# Fitting a minibinder to a cytokinin phosphoribohydrolase

How can one small protein complement exposed hydrophobic side chains, charged groups and the bare backbone of glycine-rich loops all at once? This site on a bacterial cytokinin riboside 5'-monophosphate phosphoribohydrolase poses that problem to an 84-residue helical minibinder.

Target sequence: MISAVTVFCGSSDAVDAKYFAAARELGEKLAKRGWRLIYGGGGVGLMGVLAQAVLAAGGHVTGVIPRALLELGVGDATVSEVVVTDGLRDRKAIMDQRGDAFVGLPGGLGTLEEILEVMTLKQLAYHRKPIAVLDLDGFYEPLWAQIQRGIDLGFIKPEFLDLWYPAPDVDALLRYLESYKPHGYGLKW

Starting binder: QKLSSVSDSPSFKKAKKRLKKIVKLIKKLESKGGSGSSADIDKKLRKSIRALAKYFYANGMHDSDDAEVAKFQEQLLTLIYMYL

Backbone model:
Amino acid sequence: MISAVTVFCGSSDAVDAKYFAAARELGEKLAKRGWRLIYGGGGVGLMGVLAQAVLAAGGHVTGVIPRALLELGVGDATVSEVVVTDGLRDRKAIMDQRGDAFVGLPGGLGTLEEILEVMTLKQLAYHRKPIAVLDLDGFYEPLWAQIQRGIDLGFIKPEFLDLWYPAPDVDALLRYLESYKPHGYGLKW
Amino acid sequence: QKLSSVSDSPSFKKAKKRLKKIVKLIKKLESKGGSGSSADIDKKLRKSIRALAKYFYANGMHDSDDAEVAKFQEQLLTLIYMYL
């Protein structure tokens, strides 16, 4: 049962309008389902648009903000709940713990790091939560190809592909989350 | 040899002024949220963060044991992570 979704996404405002439209659509549809947004607390780029779309639709937003940024007066302190962290390490841990599902929007290296971490933790059975990425116009195809090469050459086990879902659009992504059935996938032994 | 705090130095004062300008750029982006016309502000923000990081390290401030400078460094590293 999903009640909160952690979303990883970028802070760039220089990206194509289609990415902002997808973030807005995701935020609206999370709110309509009564699912809380857990996110990184930023007010810029996809993060900002996503959070504001949830709030505008009457939903709940938890922002996980490092004290260093909050003290500068940056980040969105007006969301439904603000969790202040000591640094970037515990921010990531809290975002991982608070969500019942993980979603990756298109983003930069920090977003990729966050997605790969929750995938690795799932492989190690630290959690059984669904993981989906929005593969809008093939954005995540190069990551997918690198993982497949690792499988083909024996560096990555084939069951890694079963840990996550590259969704072509927001509706497909949300259907995957809604229908997800946890199972004992990925145990090393 | 005359002792001076890095936090009182002209270079650190200049670093603080540049950080305040960076914060203003972030707030401007936050208020415009997802506008296509924000791309040049975004580019200026990223350039400003990189330039401040170079200035901070070129002046040796990253090795300071001064508490105010260490706090500034944490803010700068957090900005680099979040916005670059």
């Amino acid at each position: 049962m999903i009640s909160a979704v952690t979303v990883f996404c970028g802070s760039s405002d220089a990206v194509d309008a289609k990415y902002f439209a997808a973030a807005r659509e995701l935020g609206e549809k999370l709110a309509k389902r009564g699912w809380r947004l857990i996110y990184g607390g930023g007010g810029v780029g996809l993060m900002g648009v996503l959070a504001q779309a949830v709030l505008a639709a009457g939903g709940h937003v938890t922002g996980v903000i490092p004290r260093a940024l909050l003290e500068l007066g940056v980040g969105d302190a007006t969301v439904s709940e603000v969790v202040v962290t000591d640094g970037l390490r515990d921010r990531k841990a809290i975002m991982d713990q608070r969500g019942d599902a993980f979603v990756g929007l298109p983003g930069g290296l920090g977003t990729l790091e966050e997605i790969l971490e929750v995938m690795t933790l799932k492989q190690l059975a630290y959690h059984r939560k669904p993981i989906a990425v929005l593969d809008l116009d093939g954005f995540y195809e190069p990551l997918w190809a690198q993982i497949q090469r690792g499988i083909d050459l024996g560096f990555i086990k084939p069951e890694f592909l079963d840990l996550w879902y590259p969704a072509p659009d927001v509706d497909a992504l949300l259907r995957y989350l809604e229908s997800y059935k946890p199972h004992g996938y990925g145990l090393k032994w | 040899q005359k002792l001076s705090s890095v936090s009182d130095s002209p270079s650190f004062k200049k670093a603080k002024k540049r950080l305040k300008k960076i914060v203003k750029l972030i707030k401007k982006l936050e208020s415009k949220g997802g506008s296509g016309s924000s791309a040049d502000i975004d580019k200026k923000l990223r350039k400003s963060i990189r330039a401040l990081a170079k200035y901070f390290y070129a002046n040796g401030m990253h090795d300071s044991d001064d508490a105010e400078v260490a706090k500034f460094q944490e803010q700068l590293l957090t900005l680099i992570y979040m916005y670059l």

All structures and binding changes here are computed predictions, unconfirmed by measurement. Each trial makes three substitutions in the parent sequence, the best binder so far, so explanations involving any single substitution are inferences. Residues belong to the binder unless marked as the target's.

## Trial 1: L to Y at position 19, D to L at 42, T to S at 78

Problem: L19 touches target L72, D42 meets target S12 through A14, and T78 touches target P66 and L69. Are these substitutions harmful or helpful?

Solution: They are predicted to be very harmful. No reliable binding geometry emerges, so contacts cannot explain why.

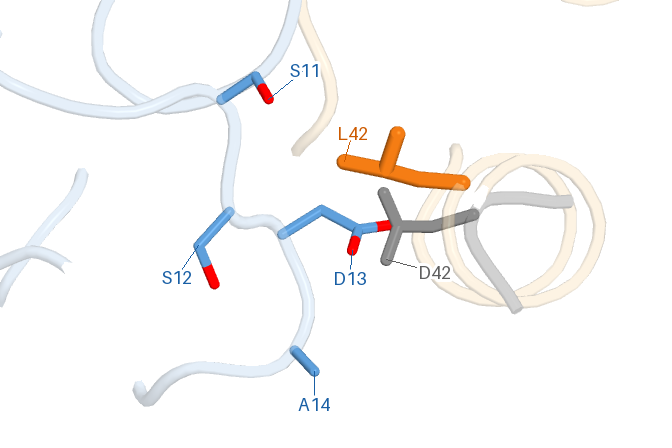
D to L at position 42 near target S11 through A14, with the old side chain gray, the new orange and target residues blue. Each close-up shows one of several predicted models, with close polar atoms joined by dashes; the description keeps to bonds found in a majority of the models.

## Trial 2: L to F at position 29, D to E at 42, Y to M at 83

Problem: L29 and Y83 touch target V44, while D42 hydrogen-bonds to the target's D13 backbone. Does this variant bind more tightly?

Solution: No, predicted binding is weaker. E42 adds hydrogen bonds, but M83 only grazes target V44, and the lost ring packing may outweigh them.

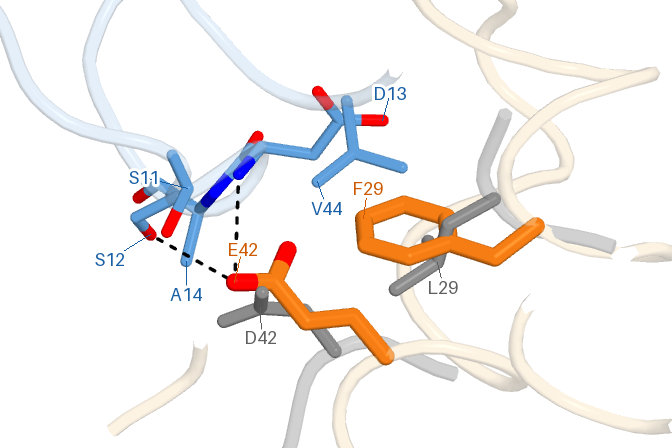
D to E at position 42 and L to F at 29, near target D13 and V44.

## Trial 3: L to E at position 29, E to Y at 74, Q to R at 75

Problem: L29 touches target D13 and V44, E74 grazes target A68, and Q75 meets target A68 and L72. Would the binder's grip suffer?

Solution: Yes, its predicted grip weakens greatly. E29 probably repels the nearby target D13, while R75 merely takes over K71's salt bridge to target E71.

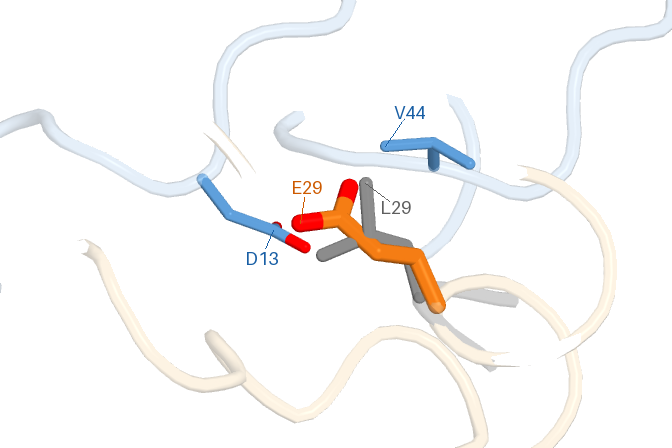
L to E at position 29, near target D13 and V44.

## Trial 4: E to M at position 30, D to E at 63, M to F at 82

Problem: E30 hydrogen-bonds to the target's G75 backbone, D63 has no steady partner, and M82 touches target L69 and R91. Is binding preserved?

Solution: Yes, predicted binding is essentially preserved, and the parent sequence stays. F82 also reaches target M47 and P66, and M30 target V44 and V74, perhaps offsetting lost hydrogen bonds.

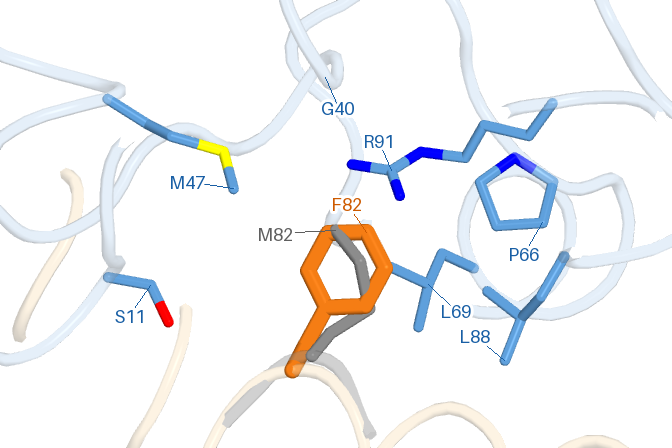
M to F at position 82, near target M47, P66, L69 and R91.

## Trial 5: L to V at position 29, E to R at 30, S to K at 38

Problem: L29 and, faintly, S38 touch target D13, while E30 meets target G43 and G75. Is the interaction likely to be reinforced?

Solution: No, it is predicted to be badly undermined. K38 reaches target D13, but V29 loses it, and D42 now lies near that like charge, suggesting repulsion.

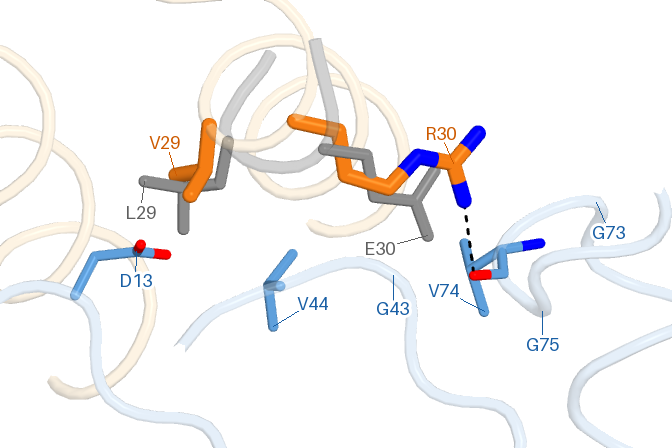
E to R at position 30 and L to V at 29, near target D13, V44 and V74.

## Trial 6: D to F at position 42, K to R at 71, M to Y at 82

Problem: D42 sits against target D13, K71 pairs with target E71, and M82 touches target L69 and R91. What happens to affinity?

Solution: Predicted affinity rises, and all three substitutions enter the parent sequence. Y82 packs as phenylalanine does but also hydrogen-bonds to the target's R91 and G40 backbone. F42 removes a charge beside target D13 and reaches target S11 and V44. Together these plausibly outweigh losing the salt bridge at 71 and Y81's hydrogen bond to target E113.

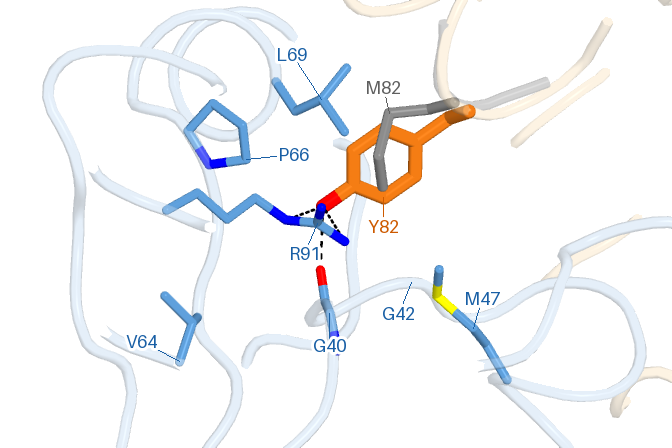
M to Y at position 82, near target G40, M47, P66 and R91.

## Trial 7: L to K at position 19, E to Y at 30, Y to W at 83

Problem: L19 touches target L72, E30 bonds to target G75, and Y83 meets target S11 and V44. Do these substitutions help or harm the complex?

Solution: The predicted harm is large. Without a dependable structure, burial of charge or crowding by larger rings remains a guess.

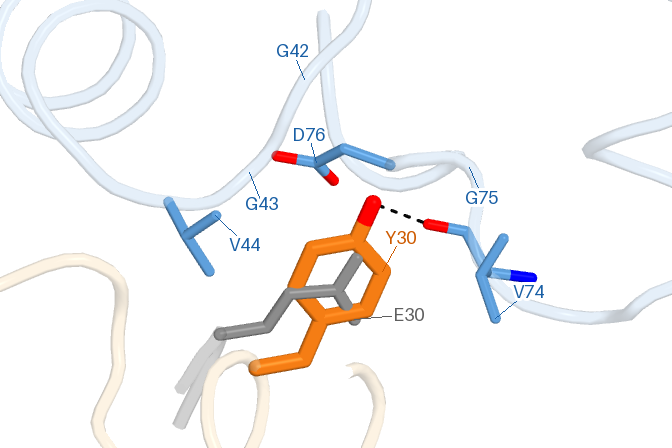
E to Y at position 30, near target G43 and G75.

## Trial 8: V to P at position 23, S to K at 35, R to K at 71

Problem: V23 touches target L72, S35 grazes target D13, and R71 grazes target E71. Is binding tighter than the parent sequence's?

Solution: No, computed binding is weaker, although K71 restores the salt bridge. P23 still touches target L72, but proline lacks a backbone NH and may destabilize the binder's first helix.

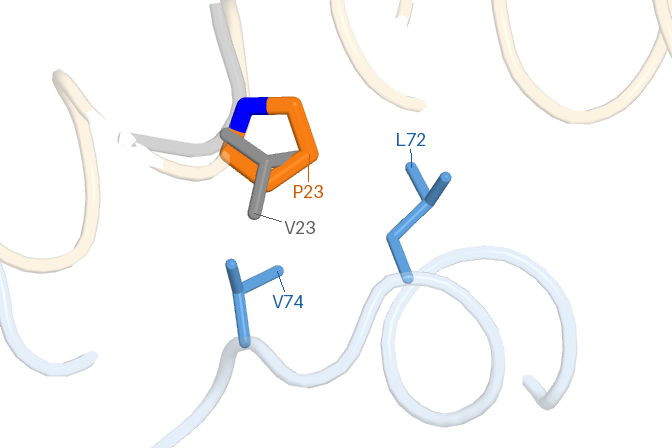
V to P at position 23, near target L72 and V74.

## Trial 9: L to E at position 19, E to V at 30, A to S at 39

Problem: L19 touches target L72, E30 bonds to target G75, and A39 meets target A14. Would this variant hurt the grip?

Solution: Yes, predicted binding weakens. E19 sets a charge against hydrophobic target L72 and V30 loses the backbone hydrogen bond, both plausible costs.

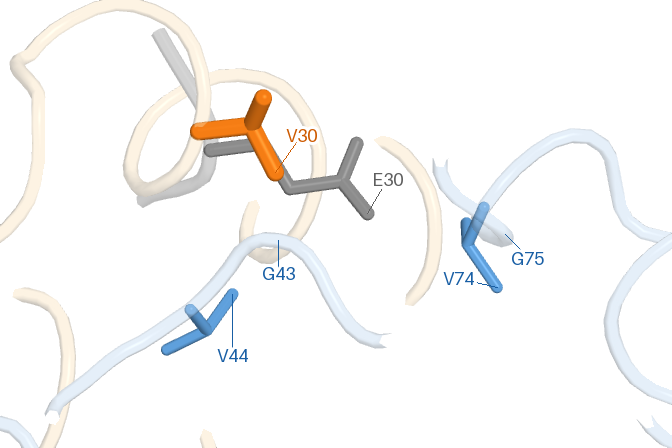
E to V at position 30, near target G43 and G75.

## Trial 10: I to E at position 26, Y to F at 81, Y to R at 82

Problem: I26 touches target V74, Y81 hydrogen-bonds to target E114, and Y82 to target G40 and R91. Does binding survive intact?

Solution: No, predicted binding is greatly reduced, with no trustworthy structure. Two hydroxyls disappear, and R82 might repel target R91.

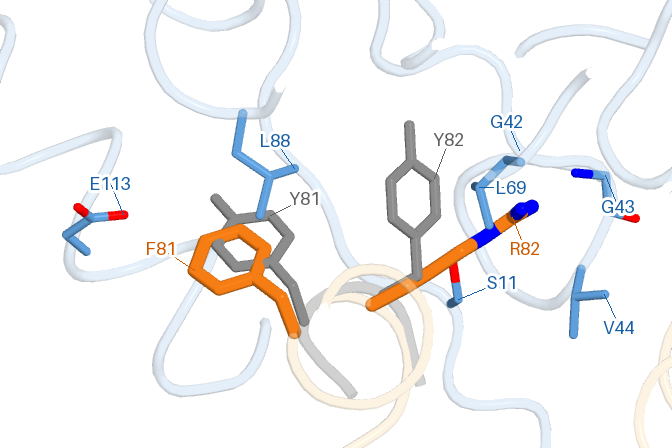
Y to R at position 82 and Y to F at 81, overlaid on the parent's pose near target L69, L88 and E113.

## Trial 11: L to H at position 19, V to G at 23, R to L at 71

Problem: L19 and V23 rest on target L72, while R71 skims target E71. Is a stronger interaction likely?

Solution: No, a much weaker one is predicted. G23 scarcely reaches target L72 and Q75 loses it, probably leaving that leucine poorly covered.

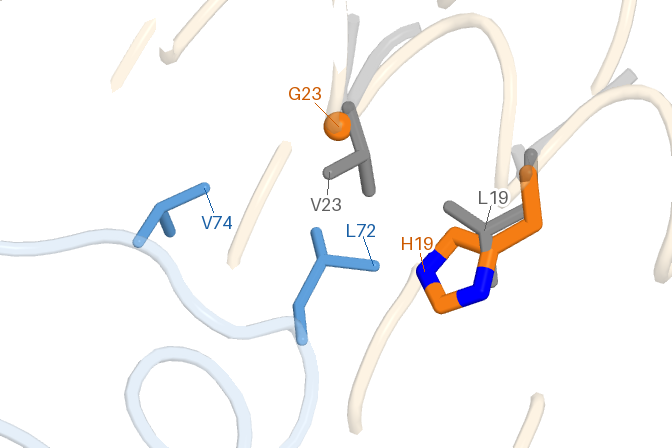
V to G at position 23 and L to H at 19, near target L72 and V74.

## Trial 12: R to A at position 71, Y to W at 82, Y to F at 83

Problem: R71 skims target E71, Y82 bonds to target G40 and R91, and Y83 touches target S11 and V44. How does affinity respond?

Solution: Predicted affinity falls. Both new rings still pack, but the hydrogen bonds to target G40, R91 and, from Y81, E114 vanish, suggesting that aromatic bulk alone is insufficient.

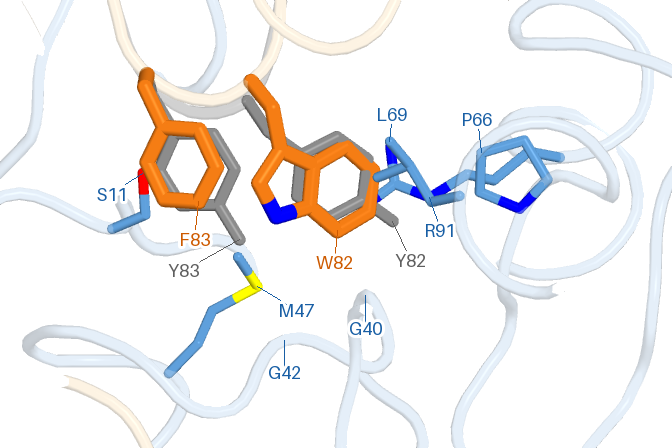
Y to W at position 82 and Y to F at 83, near target S11, G40 and R91.

## Trial 13: G to N at position 34, K to E at 43, Q to H at 75

Problem: G34 grazes target F20, K43 grazes target A14, and Q75 touches target A68 and L72 while hydrogen-bonding to target E71. Is this change helpful or harmful?

Solution: Neither; the prediction is roughly neutral, and the parent sequence stays. H75 reproduces glutamine's contacts, and the other positions appear peripheral.

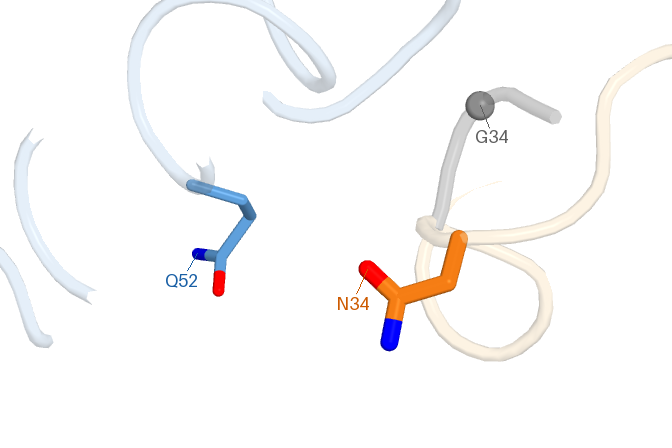
G to N at position 34 near target Q52, with the old binder overlaid on the new pose.

## Trial 14: S to Y at position 38, Q to W at 75, T to L at 78

Problem: S38 grazes target D13, Q75 bonds to target E71, and T78 touches target P66, A68 and L69. Does this variant bind more tightly?

Solution: No, modelled binding is weaker. L78 reaches target L88, but W75 bonds to target A68 instead of E71, and L79 loses target L69. Added bulk may shift the binder's third helix.

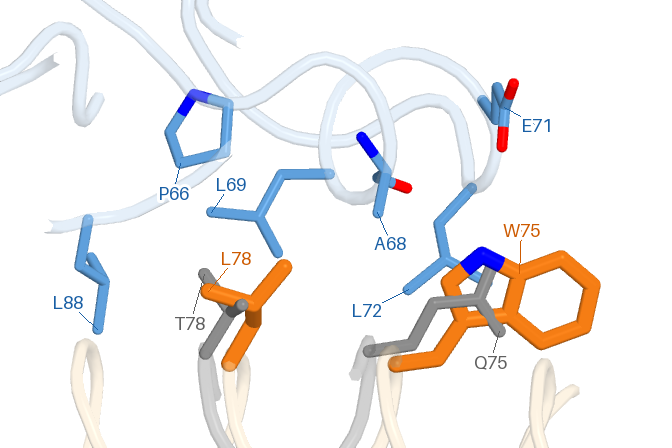
T to L at position 78 and Q to W at 75, near target A68, E71 and L88.

## Trial 15: G to S at position 36, S to N at 38, A to D at 53

Problem: G36's backbone hydrogen-bonds to target D13, which S38 grazes, while A53 has no steady partner. Would the grip suffer?

Solution: No, it is predicted to improve, and all three substitutions join the parent sequence. N38 and the S35 backbone now hydrogen-bond to target D13, replacing G36's bond. The loop probably satisfies that carboxylate better, while D53 makes no steady contact.

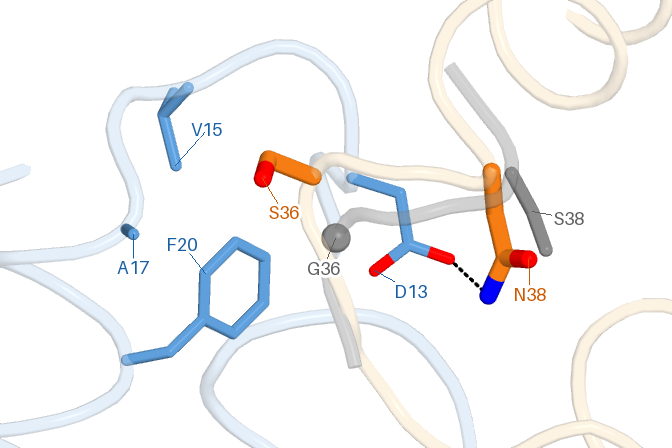
G to S at position 36 and S to N at 38, near target D13 and F20.

## Trial 16: L to F at position 29, L to I at 77, Y to R at 83

Problem: L29 and Y83 touch target V44, while L77 has no steady partner. Is binding preserved?

Solution: No, predicted binding drops sharply. R83 reaches target G110, but neither it nor F42 packs against target V44, suggesting a disrupted hydrophobic cluster.

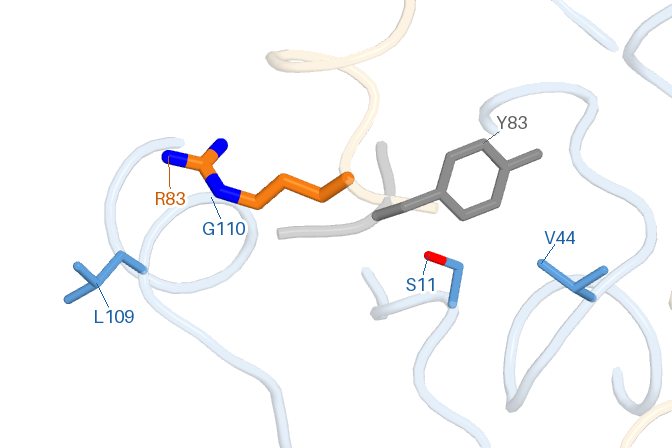
Y to R at position 83, near target S11, V44 and G110.

## Trial 17: E to I at position 30, F to N at 42, R to K at 46

Problem: E30 bonds to target G75, F42 covers target S11 through D13 and V44, and R46 grazes target S12. Is the interaction reinforced?

Solution: No, it is predicted to be undermined. N42 hydrogen-bonds to target S12, which may not repay losing F42's packing and E30's hydrogen bond.

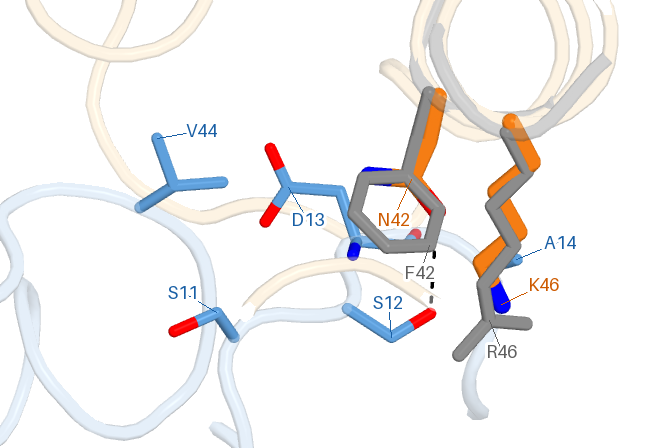
F to N at position 42 and R to K at 46, near target S12 and V44.

## Trial 18: V to I at position 23, S to R at 35, S to W at 36

Problem: V23 touches target L72, and S35's backbone bonds to target D13, which S36 grazes. What happens to affinity?

Solution: Predicted affinity falls. I23 adds contact with target V74, but R35 and W36 hold no steady contact, so the loop may tolerate bulk poorly.

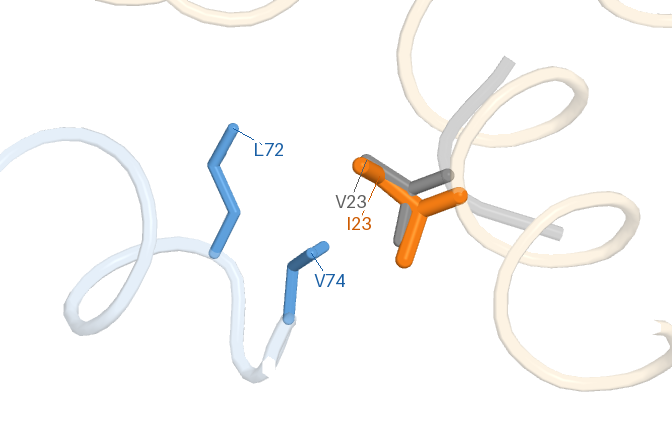
V to I at position 23, near target L72 and V74.

## What this target wants

The best design comes from trial 15 and includes trial 6's substitutions. It has a confidently modelled interface and is predicted to bind far better than the start.

Final binder: QKLSSVSDSPSFKKAKKRLKKIVKLIKKLESKGGSSSNADIFKKLRKSIRALDKYFYANGMHDSDDAEVARFQEQLLTLIYYYL

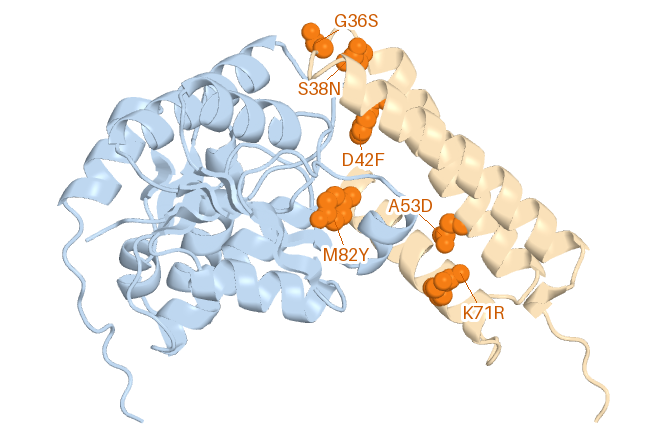
The final complex, with the target pale blue, the binder pale orange and side chains differing from the start as orange spheres.

Although no substitution is tested alone, the predictions favor tyrosine at binder position 82, combining ring packing with hydrogen bonds to target G40 and R91. They favor L29, F42 and Y83 around target V44, and aliphatic L19, V23, I26 and L79 over target L72 and V74.

The favored polar contacts are neutral loop donors, N38 and the S35 backbone, for target D13, along with E30 for the target's G75 backbone, Y81 for target E114, and glutamine or histidine at 75 for target E71.

The predictions disfavor acids beside target D13, charges against the hydrophobic patches, proline or glycine at binder position 23, and bulky side chains at 35 and 36.